# Side-chain swaps in an antibody Fv against a Moritella metal-binding protein

The starting design is an antibody Fv whose VH and VL chains sit against a helical face and a neighbouring loop of the target, a metal-binding protein from Moritella.

Target sequence: MTESIHGREIVALLAAQSQGMKEAELLNLIGKQFPQDLFHTCKIKGMDKAQILANMMTKGRIVEKNSVLVAETSCGCKNK

Starting design: VH: EVQLVESGGGLIQPGGSLRLSCAASGLTFGVYLMSWVRQAPGKGLEWVSVIITELQIYYADSVKGRFTISRDNSKNTLYLQMNSLRAEDTAVYYCARLRGGLDSWGQGTLVTVSS VL: DIQMTQSPSSLSASVGDRVTITCQASQDNIEILNWYQQKPGKAPKLLIYDTDNLQTGVPSRFSGSGSGTDFTFTISSLQPEDIATYYCQQSNGNVSTFGQGTRLEIK

Predicted complex (target, then binder):
Amino acid sequence: MTESIHGREIVALLAAQSQGMKEAELLNLIGKQFPQDLFHTCKIKGMDKAQILANMMTKGRIVEKNSVLVAETSCGCKNK
Amino acid sequence: EVQLVESGGGLIQPGGSLRLSCAASGLTFGVYLMSWVRQAPGKGLEWVSVIITELQIYYADSVKGRFTISRDNSKNTLYLQMNSLRAEDTAVYYCARLRGGLDSWGQGTLVTVSS
Amino acid sequence: DIQMTQSPSSLSASVGDRVTITCQASQDNIEILNWYQQKPGKAPKLLIYDTDNLQTGVPSRFSGSGSGTDFTFTISSLQPEDIATYYCQQSNGNVSTFGQGTRLEIK
């Protein structure tokens, strides 16, 4: 069965890119890294890569700065 | 501080088109995460659309195919193109910034769709 | 499509009362649940975001809680200025819906 990837993995993938990424480049990287194109959060299942990216941006885990997307590693991180 | 000012509302006949504008200003301006919300007179709030990025745009089913959200970064302006308008589209239209929730709202602009 | 049902649709309470408003989702597919206050002739104001986070500048008498499909908004001690209509809003991070609203009046 296809394994679903938690949205935190998308945040971590972006965090590894020291200079951030343009959205199209990030979506391409996500597609290469997670070809199953199936993502979830603690609350929602069954998202594709575009939907999980939108979810992470709406939650503030990924933000736009200087025309690139960057991970916001400190945002909402009460689960240590 | 963020200030949002809607414009472009008015009276239009069914089947007509209008383009709403939302001019944004403030020290912390983010163009990507913006939303349109409407409220028919005497009724509750209805979410209409969100633009998260140029590629991540979502609509309520009631307006999908008829309304188009867009933005012009050079003008710090959000737009809502409304086509094939119906009487049930009559509402005050608000633009709002999305940051966790809709934390800044404009004053609204009234759209009336009537013969 | 997720429907949000608020209860009650309207209520009257006295100054100092604890007021509770609930919001129930048709499906357990909610990422974010927010609460808004709207006074007549004004734009809505965000009070609570992401279930239980108090928006900056909002009095501490307002609070939120819940999970899954059931969410609660509470005013611990009702004040005269709290007369308004209150709305919940769900988001899956993409699309969103509002509850139908709860009109709150002071007795």
């Amino acid at each position: 069965m296809t394994e679903s990837i938690h949205g935190r993995e998308i945040v971590a993938l972006l965090a590894a890119q020291s200079q951030g990424m343009k959205e199209a480049e990030l979506l391409n990287l996500i597609g290469k890294q997670f070809p199953q194109d199936l993502f979830h959060t603690c609350k929602i299942k069954g998202m594709d890569k575009a939907q999980i990216l939108a979810n992470m941006m709406t939650k503030g885990r990924i933000v736009e700065k200087n025309s690139v997307l960057v991970a916001e590693t400190s945002c909402g991180c009460k689960n240590k | 501080e963020v200030q949002l000012v809607e414009s472009g509302g008015g009276l239009i006949q069914p089947g007509g088109s209008l383009r709403l504008s939302c001019a944004a200003s403030g020290l912390t301006f983010g163009v990507y995460l913006m939303s349109w919300v409407r409220q028919a007179p005497g009724k509750g709030l209805e979410w209409v659309s969100v633009i998260i990025t140029e590629l991540q745009i979502y609509y309520a089913d009631s307006v999908k195919g008829r309304f188009t959200i867009s933005r012009d970064n050079s003008k710090n302006t959000l737009y809502l193109q409304m086509n094939s308008l119906r009487a049930e589209d009559t509402a005050v239209y608000y633009c709002a910034r999305l940051r966790g929730g809709l934390d800044s709202w404009g004053q609204g602009t009234l759209v009336t769709v009537s013969s | 499509d997720i429907q949000m049902t608020q209860s009650p649709s309207s209520l009257s309470a006295s100054v100092g009362d604890r007021v509770t408003i609930t919001c129930q989702a048709s499906q357990d597919n909610i990422e974010i649940l927010n609460w808004y206050q709207q006074k007549p002739g004004k734009a809505p104001k965000l009070l609570i975001y992401d279930t239980d986070n108090l928006q900056t500048g909002v009095p501490s008498r307002f609070s939120g809680s819940g999970s899954g499909t059931d969410f609660t908004f509470t005013i611990s001690s009702l004040q005269p200025e709290d007369i308004a209509t209150y709305y919940c809003q769900q988001s899956n991070g993409n699309v969103s819906t509002f509850g139908q609203g709860t009109r709150l009046e002071i007795k």

All structures and binding outcomes here are computed predictions, not measurements. Numbering is sequential along each chain, and binder residues are marked VH or VL.

In CDR-H2, VH Ile52, Gln56 and Tyr58 gather around target Ala54, while VH Thr53 and Gln56 hydrogen bond to target Glu23. VL meets a more polar area, where VL Glu31 forms a salt bridge with target Lys59 and VL Asp50 pairs with target Lys43. CDR-L3 adds backbone hydrogen bonds to target Asn55 and Thr58.

Each variant is built on and compared with the working design, meaning the best so far.

## VH Y58V

Can valine stand in for this CDR-H2 tyrosine?

Predicted binding is much weaker. The tyrosine rests against target Ala54, and a short, branched valine may be unable to cover that small side chain. The variant cannot be placed reliably on the target, so this explanation is tentative.

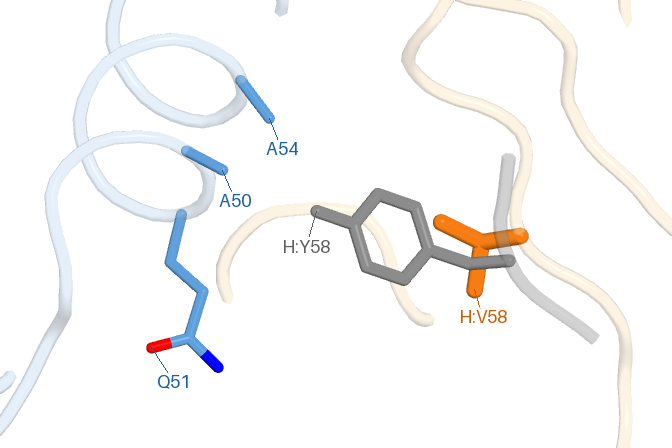
VH Y58V, with the old side chain in gray, the new one in orange, and target Ala50, Gln51 and Ala54 in blue. Here and below, any dashes link polar atoms that lie close in one sampled model; the text follows the consensus of the predictions, so the two can differ.

## VL I30Q

What happens when this CDR-L1 isoleucine becomes a polar glutamine?

Predicted affinity decreases sharply. The isoleucine only grazes target Lys43 and Ile44, and the variant has no dependable binding orientation, so contacts do not explain the loss. Isoleucine may help hold its own loop in shape.

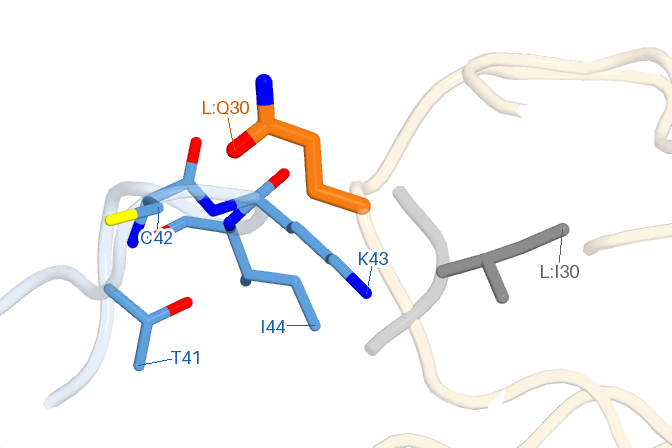
VL I30Q laid onto the earlier design's pose, near target Thr41, Cys42, Lys43 and Ile44.

## VL D50E

Does it matter if this CDR-L2 acid grows by one methylene group?

The predicted effect is negative. The aspartate's salt bridge with target Lys43 disappears, and glutamate finds no lasting partner. VL Glu31 also loses its backbone hydrogen bond to that lysine. Since the charge is unchanged, geometry is the likely cause.

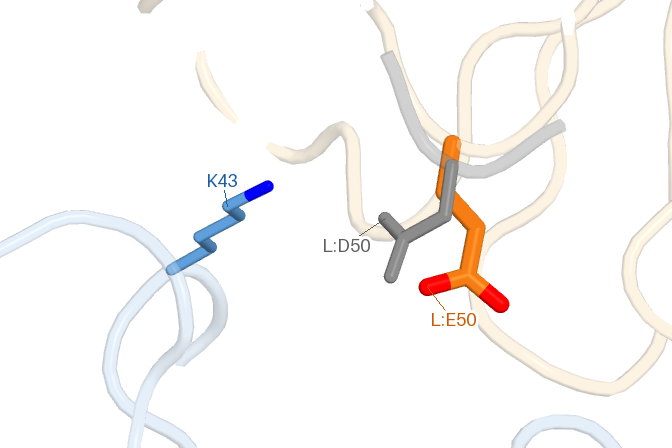
VL D50E beside target Lys43.

## VL G93E

How does a glutamate fare in place of this CDR-L3 glycine?

Predicted binding becomes far weaker. The glycine makes a backbone hydrogen bond to target Thr58, whereas the variant's position on the target is uncertain. Such a close approach may leave no room for a large charged group, or the loop may need glycine's backbone freedom.

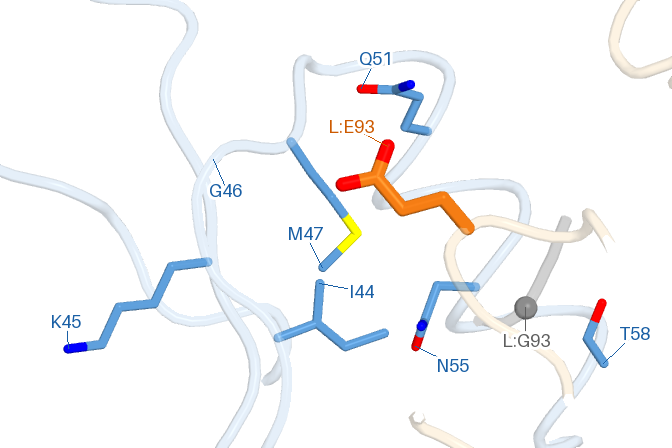
VL G93E laid onto the earlier design's pose, with target residues including Gln51, Asn55 and Thr58.

## VL T51D

What follows from turning this CDR-L2 threonine into aspartate?

Predicted affinity increases, and the variant becomes the working design. Threonine has no consistent contact, but aspartate forms a salt bridge with target Lys43, while VL Asp50 switches from that lysine to target Lys59. Giving each lysine its own CDR-L2 acid plausibly explains the gain.

Elsewhere, VL Asn29 gains a hydrogen bond to the backbone of target Lys45 and VH Leu33 meets target Thr58, while VH Tyr32 leaves target Glu64.

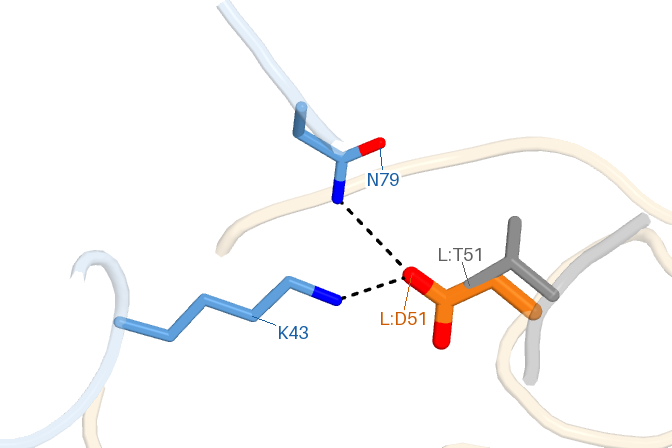
VL T51D with target Lys43 and Asn79.

## VL E31D

What does shortening this CDR-L1 acid do?

It makes predicted binding weaker. Aspartate keeps the glutamate's links to target Lys43, Ile44, Asn55 and Lys59, but loses target Thr41 and no longer lies snugly against Asn55 or Lys59. The salt bridge from VL Asp50 to target Lys59 and the hydrogen bond from VL Asn94 to the backbone of target Gln51 also go. New contacts, including a backbone bond between VH Gly100 and target Thr58, apparently do not compensate.

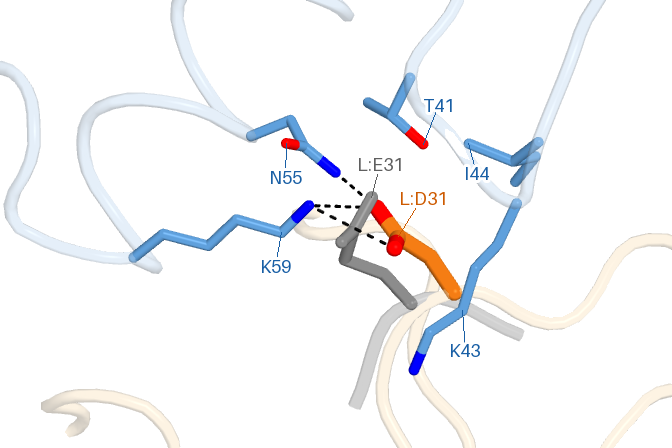
VL E31D among target Thr41, Lys43, Ile44, Asn55 and Lys59.

## VH L33N + VL N29S

What comes of pairing an asparagine in CDR-H1 with a serine in CDR-L1?

The predicted effect is strongly negative. VH Asn33 trades the leucine's contact with target Thr58 for a hydrogen bond to the backbone of target Met57. VL Ser29 only brushes target Ile44 and lacks the asparagine's bond to target Lys45, probably because it is shorter. VL Asp50 also parts from target Lys59, and VL Asn94 from target Gln51. Either swap, or both, could be responsible.

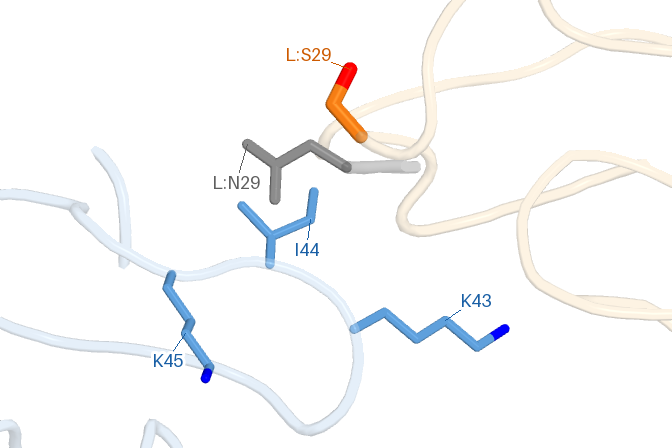
VL N29S near target Lys43, Ile44 and Lys45.

## VH Q56K + VL N53D

How does the design respond to a positive charge in CDR-H2 and a negative one in CDR-L2?

There is a large decrease in predicted affinity. VH Lys56 replaces a hydrogen bond to target Glu23 with a salt bridge, and VL Asp53 turns a glancing contact with target Lys78 into another. However, VH Leu33 leaves target Thr58 and VL Asn29 loses its bond to target Lys45. The new salt bridges may not repay the cost of stripping water from the charges, though the two swaps cannot be judged separately.

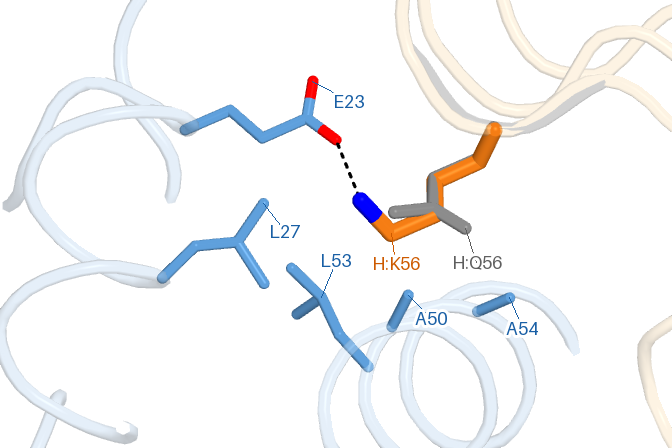
VH Q56K with target Glu23, Leu27, Ala50, Leu53 and Ala54.

## VH T53S + VH L55R

What if CDR-H2 takes a serine and an arginine together?

Predicted binding is stronger, and both swaps join VL T51D in the working design. Serine keeps the threonine's hydrogen bond to target Glu23 and its contact with target Met57. Arginine lies along Glu23, as leucine does, and also reaches target Ala24. Its charge may suit the nearby acid, although no salt bridge appears between them. Across the interface, VL Asp50 regains target Lys43. Neither swap can take the credit alone.

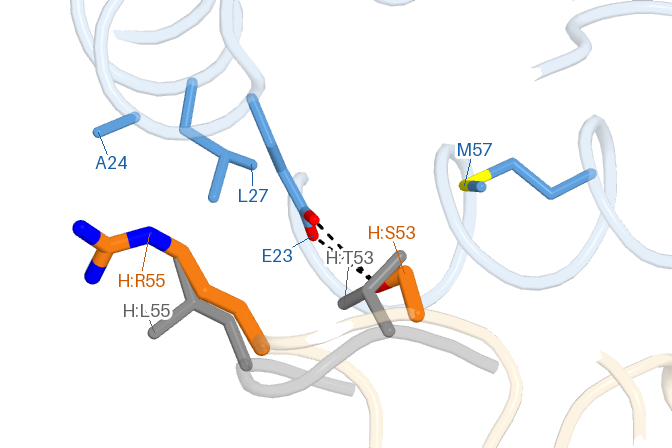
VH T53S + VH L55R with target Glu23, Ala24, Leu27 and Met57.

## VL E31D with the altered CDR-H2

Does the shorter acid behave differently in this working design?

Again, predicted affinity decreases. Aspartate loses target Thr41 and the close fit against target Asn55 and Lys59, while VL Asp50 releases Lys59 and VL Asn94 releases target Gln51. The repeated pattern suggests that this site favors glutamate's reach with either CDR-H2.

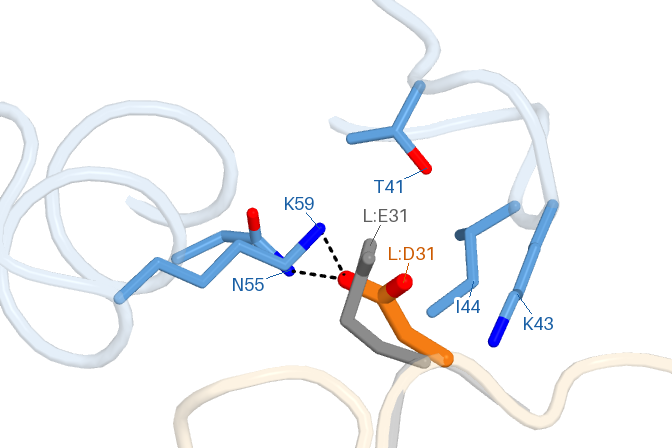
VL E31D with target Thr41, Lys43, Ile44, Asn55 and Lys59.

## VH I52L

Are isoleucine and leucine interchangeable at this CDR-H2 position?

Predicted binding is much weaker with leucine. Both isomers touch target Ala54 and Met57, so their own contacts do not explain it. Nearby, VH Arg55 loses target Ala24, and VH Gln56 exchanges its close fit against target Ala50 for a hydrogen bond to that residue's backbone. VL Asn29 also loses its bond to target Lys45. Moving the branch point may change how the loop sits.

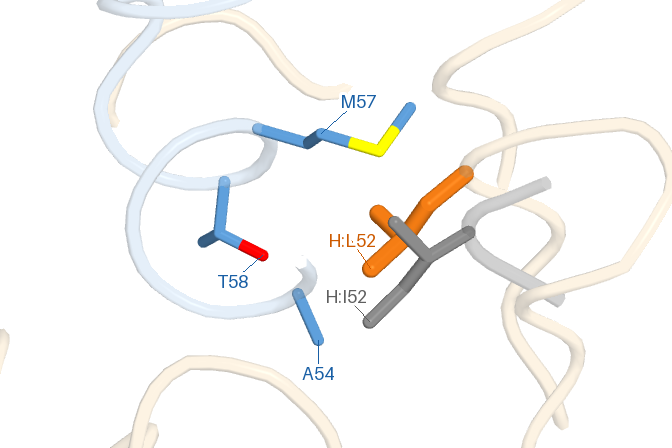
VH I52L beside target Ala54, Met57 and Thr58.

## VH Y32F

What is the effect of removing the hydroxyl from this CDR-H1 tyrosine?

Predicted affinity is about the same, and the working design keeps tyrosine. Phenylalanine gives up the contact with target Glu64, VH Leu98 leaves target Thr58, and VL Asp50 leaves target Lys43. These contacts seem to contribute little in this setting.

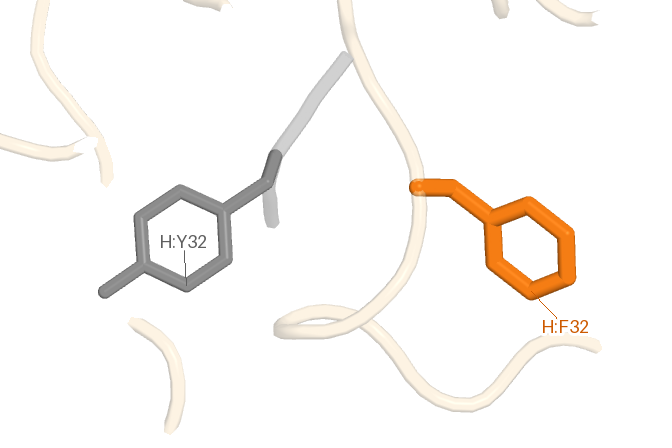
VH Y32F, with the old binder laid onto the new pose and no target residue close enough to draw.

## VH Q56L

How does a nonpolar leucine compare with this CDR-H2 glutamine?

The predicted effect is positive, so the swap enters the working design. Leucine cannot make the glutamine's hydrogen bond to target Glu23, but it nestles against that residue, keeps target Ala50 and Ala54, and adds target Leu53. Covering this largely hydrophobic patch appears to be worth more than the bond. That fits the earlier result with lysine here, although that variant carries a second swap.

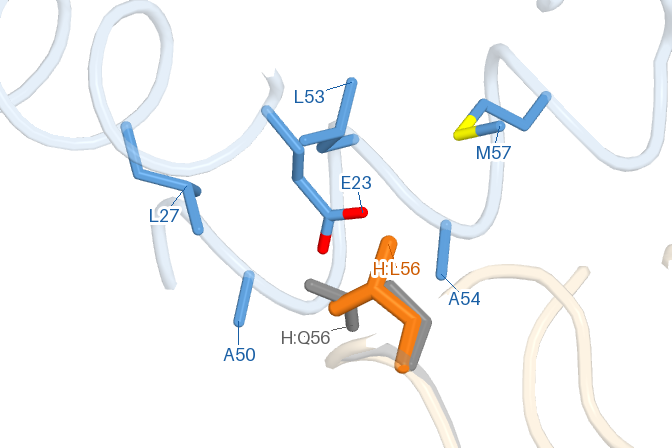
VH Q56L with target Glu23, Leu27, Ala50, Leu53, Ala54 and Met57.

## VH V31S

What changes when this CDR-H1 valine becomes serine?

Predicted binding is essentially unchanged, and valine stays. It has no persistent contact, and serine merely skims target Glu64, suggesting a position at the rim of the interface.

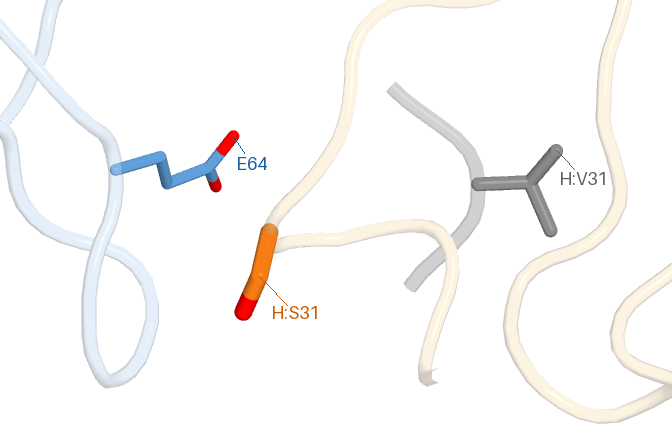
VH V31S near target Glu64, with the old binder laid onto the new pose.

## VH G30S + VH V31S

What about serines at both of these CDR-H1 positions?

The predicted effect is roughly neutral, and neither swap is kept. The original residues do not engage the target consistently, and the serines make only faint contact with target Glu64. Their hydroxyls probably remain mostly in water.

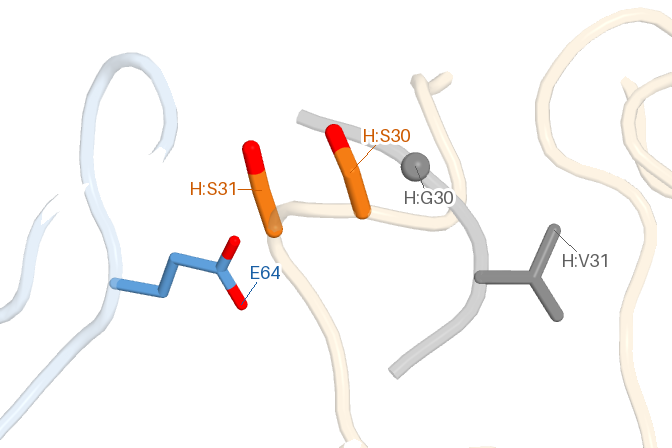
VH G30S + VH V31S near target Glu64.

## VH L33G + VL E31D

How does a glycine in CDR-H1 combine with the shorter CDR-L1 acid?

Predicted binding is weaker, so the working design stands. Glycine removes the leucine's light contact with target Met57 and Thr58. This time VL Asp31 retains target Thr41, so losing that residue cannot be the common explanation. All the variants with this aspartate instead lose the close fit against target Lys59 and the bond from VL Asn94 to target Gln51. The glycine's own share is unknown.

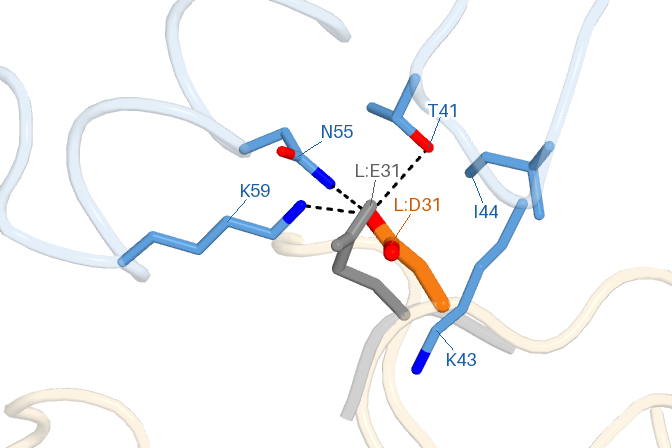
VL E31D alongside target Thr41, Lys43, Ile44, Asn55 and Lys59.

## VH T53S + VH L55R + VH Q56L + VL T51D

These swaps make up the best design overall. Its predicted binding is far stronger than the starting design's, and its interface is modelled with confidence.

Final design: VH: EVQLVESGGGLIQPGGSLRLSCAASGLTFGVYLMSWVRQAPGKGLEWVSVIISERLIYYADSVKGRFTISRDNSKNTLYLQMNSLRAEDTAVYYCARLRGGLDSWGQGTLVTVSS VL: DIQMTQSPSSLSASVGDRVTITCQASQDNIEILNWYQQKPGKAPKLLIYDDDNLQTGVPSRFSGSGSGTDFTFTISSLQPEDIATYYCQQSNGNVSTFGQGTRLEIK

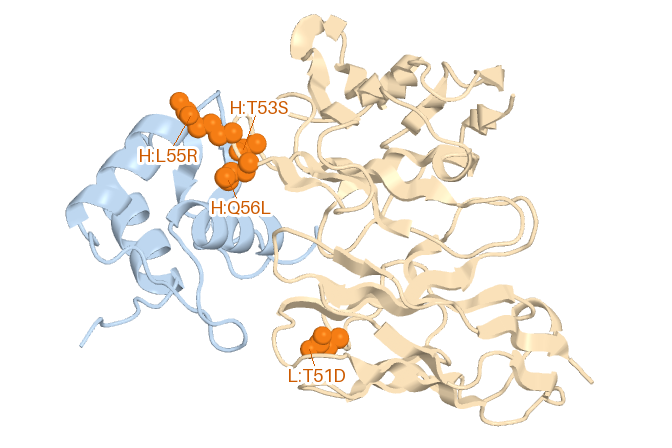
The whole final complex, with the target in pale blue, the binder in pale orange and the side chains that differ from the start as orange spheres.

## What this target wants from a binder

Over the helical patch of target Ala50, Leu53, Ala54 and Met57, the predictions favor well-fitted hydrophobic side chains: branched VH Ile52, aliphatic VH Leu56 and aromatic VH Tyr58. Beside target Glu23, they favor VH Ser53 and Arg55 as a pair, with serine supplying the hydrogen bond.

Around target Lys43 and Lys59, they favor acids of particular lengths: glutamate at VL 31 and aspartate at VL 50 and 51. VL Asn29, Asn92, Gly93 and Asn94 surround these with hydrogen bonds involving backbone atoms. VH positions 30 to 32 appear indifferent to the swaps tried.

The predictions argue against shortening VL Glu31, lengthening VL Asp50, or placing glutamine at VL 30, glutamate at VL 93, leucine at VH 52 or valine at VH 58. They also disfavor the pairs VH L33N + VL N29S and VH Q56K + VL N53D. At this site, a new salt bridge or a conservative-looking swap is no assurance of stronger predicted binding.